A cysteine, the only one in the target, sits on a helix among leucines and alanines, offering a binder a largely nonpolar surface. The target is a restriction endonuclease type IV Mrr domain-containing protein from a Candidatus Bathyarchaeota archaeon, possibly just one domain of it, and the design is a 94-residue minibinder. All structures here are generated by a model, and all binding effects are predicted from them rather than measured.

Target sequence: MSEAFLKRAIKRYFEGLGFKVSLKRIRLGNSEIDGEATSQNGTKIALEIKSYNDDIVRGLGQLCEALAFGYDKAFLVTTIRKAKKIDQTTFKHYGWKLI

Starting binder: MEAEINRLIARLEELAAEADPDGGRSPASRRRERARFRRAARVYRRLYALYRRLRRDGDRRGARRLARRIFRAMERVMGHPLSPRDSAELERLA

Predicted starting complex, target first:
Amino acid sequence: MSEAFLKRAIKRYFEGLGFKVSLKRIRLGNSEIDGEATSQNGTKIALEIKSYNDDIVRGLGQLCEALAFGYDKAFLVTTIRKAKKIDQTTFKHYGWKLI
Amino acid sequence: MEAEINRLIARLEELAAEADPDGGRSPASRRRERARFRRAARVYRRLYALYRRLRRDGDRRGARRLARRIFRAMERVMGHPLSPRDSAELERLA
């Protein structure tokens, strides 16, 4: 599954819910995130997008720093296939959307 | 290495327990929460270095176990799941 396909799916999903979505990298000090979703009332969600081969653990720090920079929520978004690997070895509570 | 991992995870758990009761709703609460997240990011970086060492050493089971601990602790620090549980949660935020 290509990164471009995943980004299109994520953008379509969040826009369908009413968010304004930007999937251009955003610099946050010495870190960066893959994008953001903003609600009409100004709620800002940081998005870190992980494809099949990405380092999931590295993304956790990026999400925490997004909250330190003033984002209201910070989500890790990945494929169902990658999430199943994590669930088998790492986490039972991860939810994700793959559209 | 295990003792250092345990100390750092305990530090993240302490930071999670120090979540501001106002939840960032006032300017003062927001400042305290941002500082807490910065401190958590510093602790996370040390844990990430240890995680990378386990991977370099070929200890895949140890690295996966540490990744699980880091994920749980960071979720608690952040006070929300790392991914939304369903579309209804996102609709409320929209």

At the outset, the binder's second and third helices lie against the target helix bearing that cysteine, Cys64. The following binder loop runs along the target strand from Lys73 to Leu76, and the fourth helix reaches the target's Tyr13, Phe14 and Leu17. Each variant is compared with the working design, the best so far.

## Binder position 80

Does His80 to Tyr weaken or strengthen binding to the target? It strengthens predicted binding. Like histidine, this loop tyrosine rests against the target's Lys73, Ala74 and Phe75 and hydrogen bonds to the Ala74 backbone. The larger ring may cover the strand better, though the unchanged partners leave that uncertain. Tyr80 enters the working design.

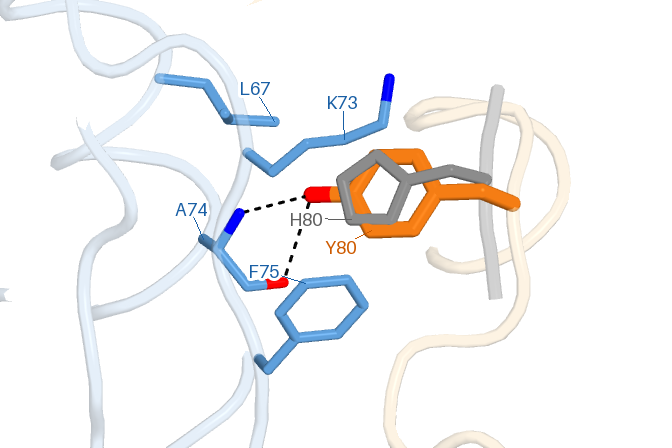
His80 to Tyr, with the old side chain gray, the new one orange, and the target's Leu67, Lys73, Ala74 and Phe75 blue. Here and below, any dashes link polar atoms that lie close in one sampled model; some don't hold up in repeat predictions, and the text doesn't count them.

## Positions 44 and 94

Does the variant with Tyr44 to His and Ala94 to Ile hold the target more tightly? Seemingly yes, in the model. On the second helix, tyrosine hydrogen bonds to the target backbone at Val57 and Arg58, while histidine does so at Val57 and Gly61. A compact ring may suit the exposed backbone around a glycine. At the binder's tail, Ile94 meets the target's Leu17, whereas alanine meets Phe19. The binder also shifts, and neither replacement can be credited alone. Both are kept.

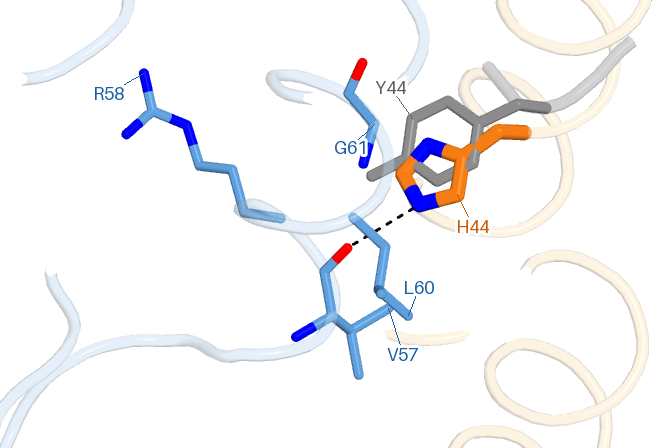
Tyr44 to His beside the target's Val57, Arg58, Leu60 and Gly61.

## Positions 75 and 78

Would I regret ordering Glu75 to Leu with Met78 to Phe? Not really; predicted binding is about the same. Leu75, on the third helix, removes a like-charge encounter with the target's Asp87 but finds no lasting partner. Phe78 keeps the target's Cys64 and Leu67, trading Leu63 for Leu60 and Ile99. As the binder moves, losses elsewhere may offset any benefit. Neither is kept.

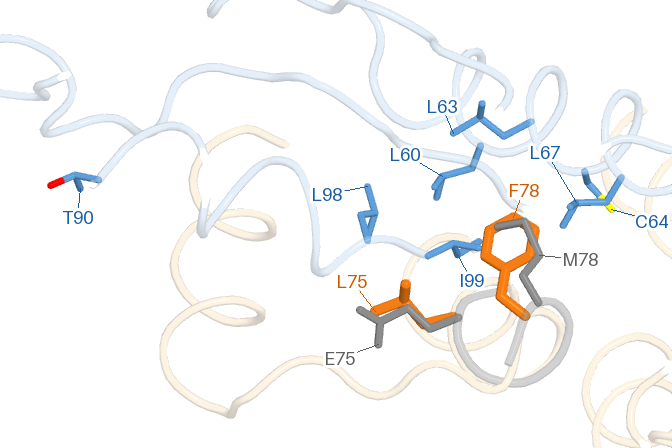
Met78 to Phe and Glu75 to Leu, with target residues including Leu60, Cys64, Leu67 and Thr90.

## Positions 45, 72 and 75

Do Arg45 to His, Arg72 to Lys and Glu75 to Lys weaken or strengthen binding? Neither; the prediction is steady. The arginines' salt bridges to the target's Glu65 and Asp87 disappear, while Lys75 forms its own with Asp87. Turning repulsion into attraction may compensate for the losses. The working design stands.

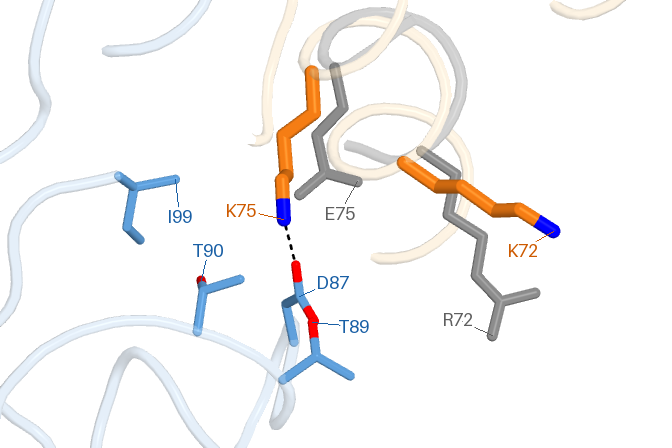
Glu75 to Lys and Arg72 to Lys near the target's Asp87, Thr89, Thr90 and Ile99.

## Position 83

Does the Ser83 to Asn variant grip more tightly? It is predicted to. Serine has no consistent partner here, and asparagine only grazes the target's Leu76. However, the binder resettles, and its neighboring Leu82 regains a backbone hydrogen bond with Leu76. The benefit may therefore come from how the loop lies along the strand. Asn83 is carried forward.

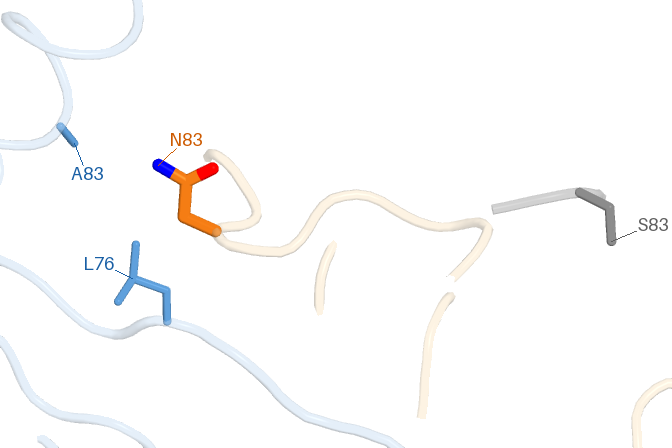
Ser83 to Asn near the target's Leu76 and Ala83, with the old binder laid onto the new pose.

## Positions 71 and 87

Is Phe71 to Lys with Ser87 to Pro an order I'd regret? Not really; computed binding hardly moves. On the third helix, lysine gives up phenylalanine's contact with the target's Ile56 but keeps Leu60, plausibly through its hydrocarbon stem. Proline, like serine, sits against the target's Tyr13. The pair is set aside.

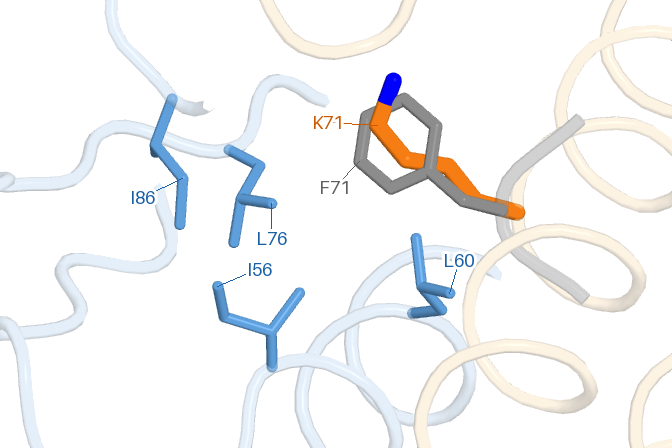
Phe71 to Lys with the target's Ile56, Leu60, Leu76 and Ile86.

## Positions 30, 72 and 87

Do Arg30 to Tyr, Arg72 to Trp and Ser87 to Ala loosen or tighten binding? Neither, by prediction. Tyr30 loses arginine's salt bridge to the target's Asp72 and hydrogen bond to the Gly70 backbone. Trp72 leaves the target's Thr90, while Ala87 stays against its Tyr13. These arginine contacts appear dispensable. Nothing is adopted.

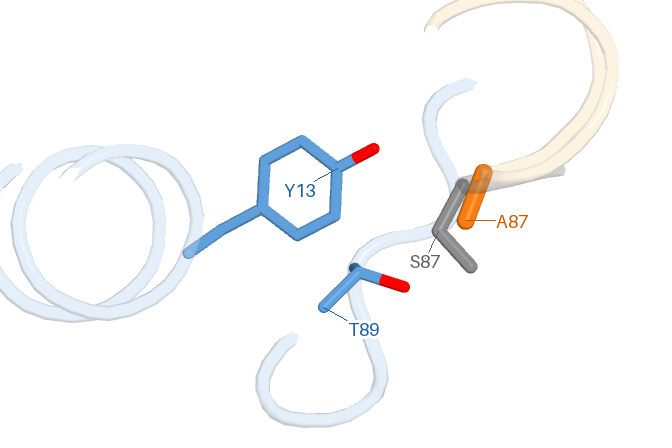
Ser87 to Ala beside the target's Tyr13 and Thr89.

## Position 87

Does the Ser87 to Pro variant hold on more firmly? Seemingly not; its modelled grip stays similar. Proline only brushes the target's Tyr13, where serine makes fuller contact. With alanine also tolerated, this fourth-helix position seems not to need a hydroxyl. Serine stays.

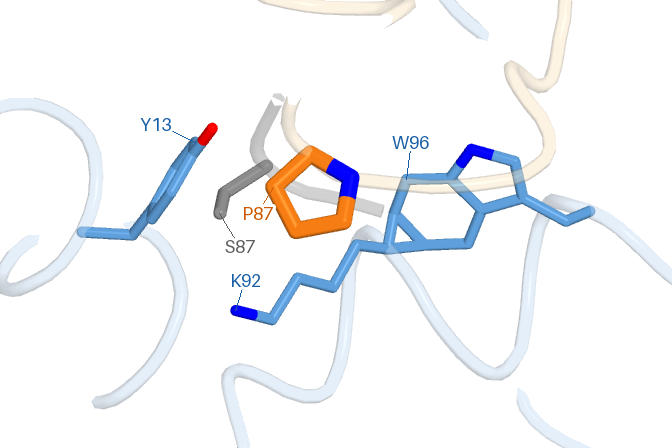
Ser87 to Pro with the target's Tyr13, Lys92 and Trp96.

## Positions 30, 41 and 67

Would I regret Arg30 to Met, Ala41 to Thr and Ala67 to Ser? Not really; expected binding is unchanged. Met30 drops arginine's links to the target's Gly70 and Asp72. Thr41 still lies against the target's Glu65, and Ser67 still skims its Val57. The binder's Arg45 loses its salt bridge too, again suggesting that it is not essential. None is retained.

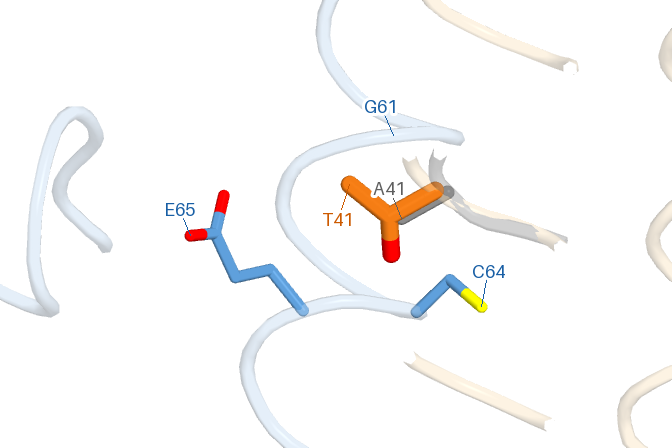
Ala41 to Thr facing the target's Gly61, Cys64 and Glu65.

## Positions 37, 38 and 93

Do Phe37 to Thr, Arg38 to His and Leu93 to Ile weaken or strengthen binding? They weaken it in the prediction. Phenylalanine spans the target's Cys64, Leu67 and Ala68; threonine loses Cys64, though it hydrogen bonds to the Ala68 backbone. His38 has less contact with Ala68 than arginine does, and Ile93 adds the target's Lys73 to Phe75. Thinner cover over the nonpolar helix is a plausible cause, but no replacement is isolated. All are dropped.

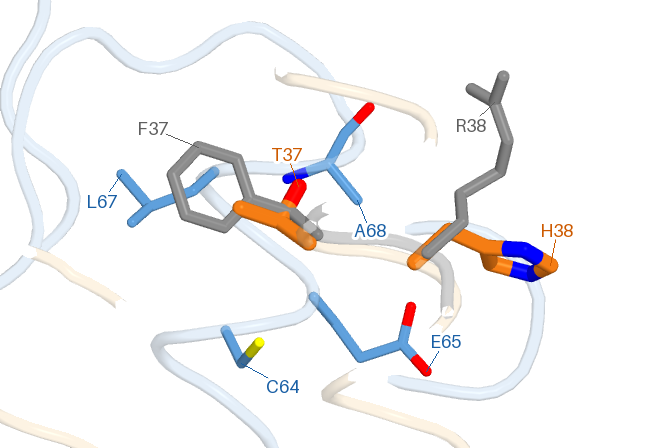
Phe37 to Thr and Arg38 to His over the target's Cys64, Glu65, Leu67 and Ala68.

## Position 68

Does the Arg68 to Thr variant cling more tightly? Apparently not; predicted binding is similar. Arginine only grazes the target's Thr89 and Thr90, and threonine grazes Thr90, so there is probably little to gain or lose at this edge. Arginine remains.

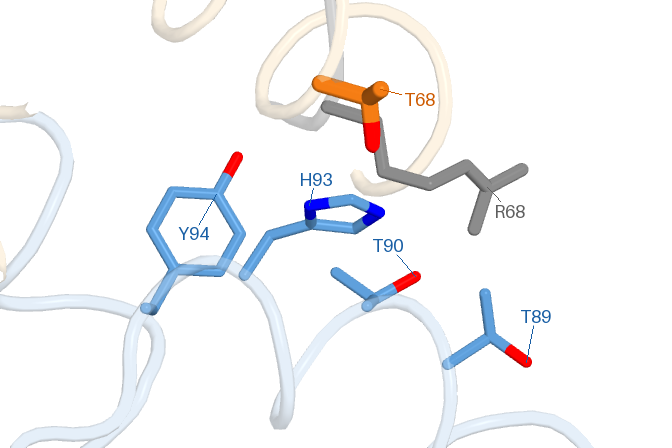
Arg68 to Thr near the target's Thr89, Thr90, His93 and Tyr94.

## Positions 48 and 91

Is Tyr48 to Phe with Glu91 to Asp something I'd regret? Not really; modelled binding holds level. Lacking the hydroxyl, Phe48 loses the hydrogen bond to the target's Asp55 but still covers Val57 and Arg58, suggesting that the ring matters more. The shorter Asp91 keeps a hydrogen bond to the target's Tyr13 but misses Leu17. Neither goes forward.

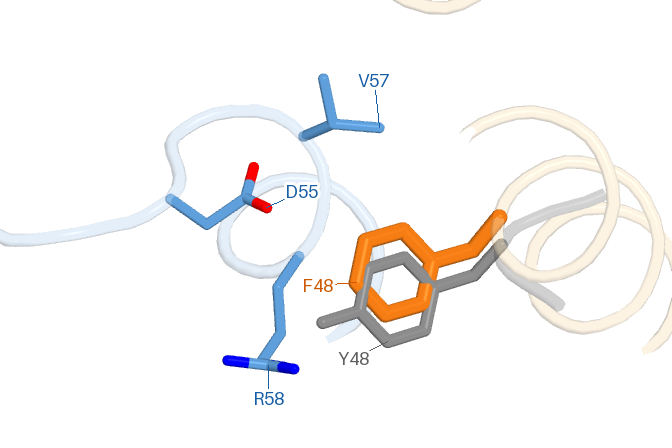
Tyr48 to Phe beside the target's Asp55, Val57 and Arg58.

## Positions 74 and 84

Do Met74 to Glu and Pro84 to Glu weaken or strengthen binding? Neither, as computed. Methionine lies against the target's Leu60 and Cys64, whereas Glu74 only skims Cys64. Glu84 leaves the target's Phe75 for slight contact with Thr89 and Trp96. The binder shifts and loses the backbone bond to the target's Leu76, so the contacts don't explain the steady result. The working design is unchanged.

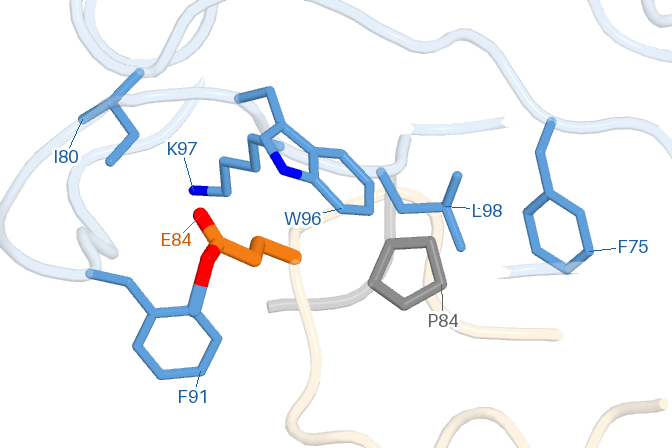
Pro84 to Glu with target residues including Phe75, Phe91, Trp96 and Leu98.

## Positions 30 and 44

Does the variant with Arg30 to Tyr and His44 to Asp hold on more tightly? Seemingly not; its predicted grip loosens. Tyr30 trades arginine's polar links for simple contact with the target's Gly70. Asp44 keeps the backbone hydrogen bond to the target's Gly61 but loses the one to Val57, along with the Leu60 contact. Since Tyr30 is tolerated in an earlier variant, aspartate is the likelier cause, perhaps because a short, charged side chain is costly to bury here. Both are discarded.

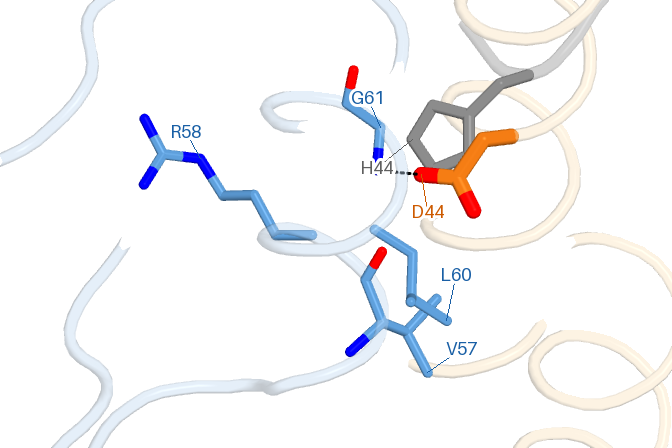
His44 to Asp against the target's Val57, Arg58, Leu60 and Gly61.

## Positions 55, 71 and 82

Would I regret ordering Arg55 to Glu, Phe71 to Lys and Leu82 to Ala? No, predicted binding improves. Position 55 has no lasting target partner either way, and Lys71 again keeps the target's Leu60 without Ile56. Ala82 preserves the backbone hydrogen bond to the target's Leu76 and now also nestles against that residue. A small side chain may let the loop sit closer, although the credit belongs to the set. All three join the working design.

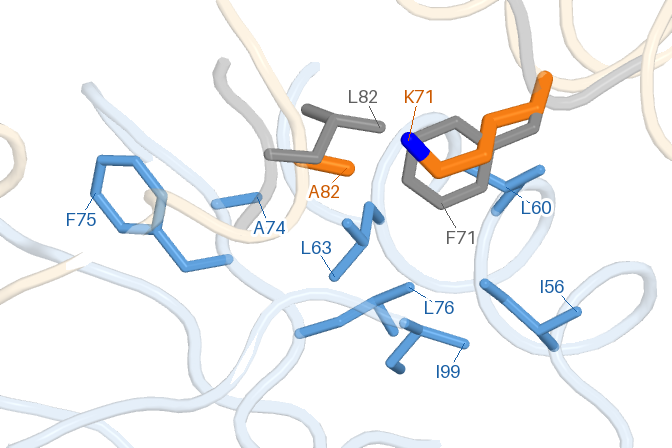
Leu82 to Ala and Phe71 to Lys, with target residues including Ile56, Leu60, Phe75 and Leu76.

## Positions 45 and 82

Do Arg45 to Tyr and Ala82 to Leu weaken or strengthen binding? They are predicted to weaken it. Tyr45 forfeits the salt bridge to the target's Glu65, and Leu82 keeps the backbone bond to the target's Leu76 but loses alanine's snug contact. Earlier variants shed that salt bridge without apparent cost, which points toward leucine, though tyrosine may contribute. Neither is kept.

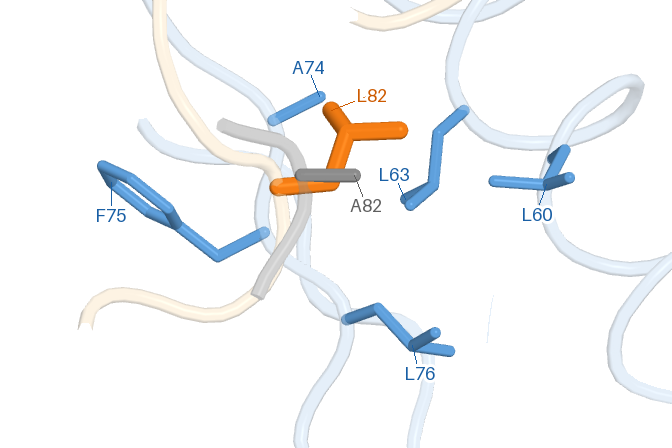
Ala82 to Leu beside the target's Leu60, Leu63, Ala74, Phe75 and Leu76.

## What the target wants

The best design overall carries His44, Glu55, Lys71, Tyr80, Ala82, Asn83 and Ile94. It is predicted to bind far better than the start, with a confidently modelled interface.

Final binder: MEAEINRLIARLEELAAEADPDGGRSPASRRRERARFRRAARVHRRLYALYRRLERDGDRRGARRLARRIKRAMERVMGYPANPRDSAELERLI

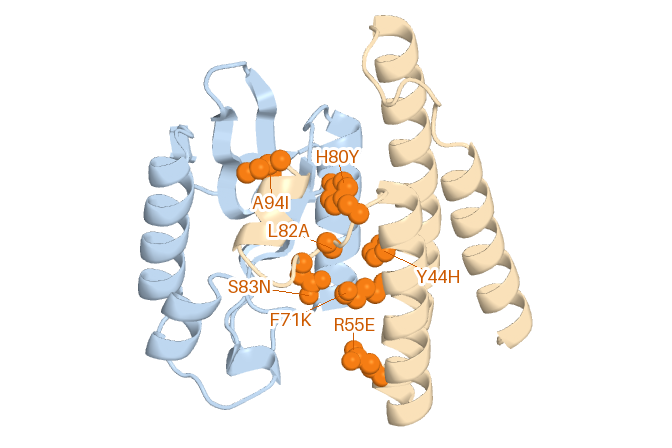
The final complex, with the target pale blue, the binder pale orange and side chains that differ from the start as orange spheres.

Along the target's cysteine-bearing helix, the predictions favor broad nonpolar cover from the binder's Phe37, a compact hydrogen-bonding ring at position 44, and an aromatic ring at 48. Along the target's strand, they favor Tyr80 and Asn83, the best-isolated gains, and probably a small residue at 82, with the loop bonded backbone to backbone with the target's Leu76. The binder's Leu90 and Ile94 supply hydrophobic contact around the target's Phe75.

Binder positions 30, 68, 72 and 87 appear tolerant, and no particular salt bridge looks essential. The predictions argue against threonine at 37, aspartate at 44 and leucine at 82, though each loses only in company with other replacements.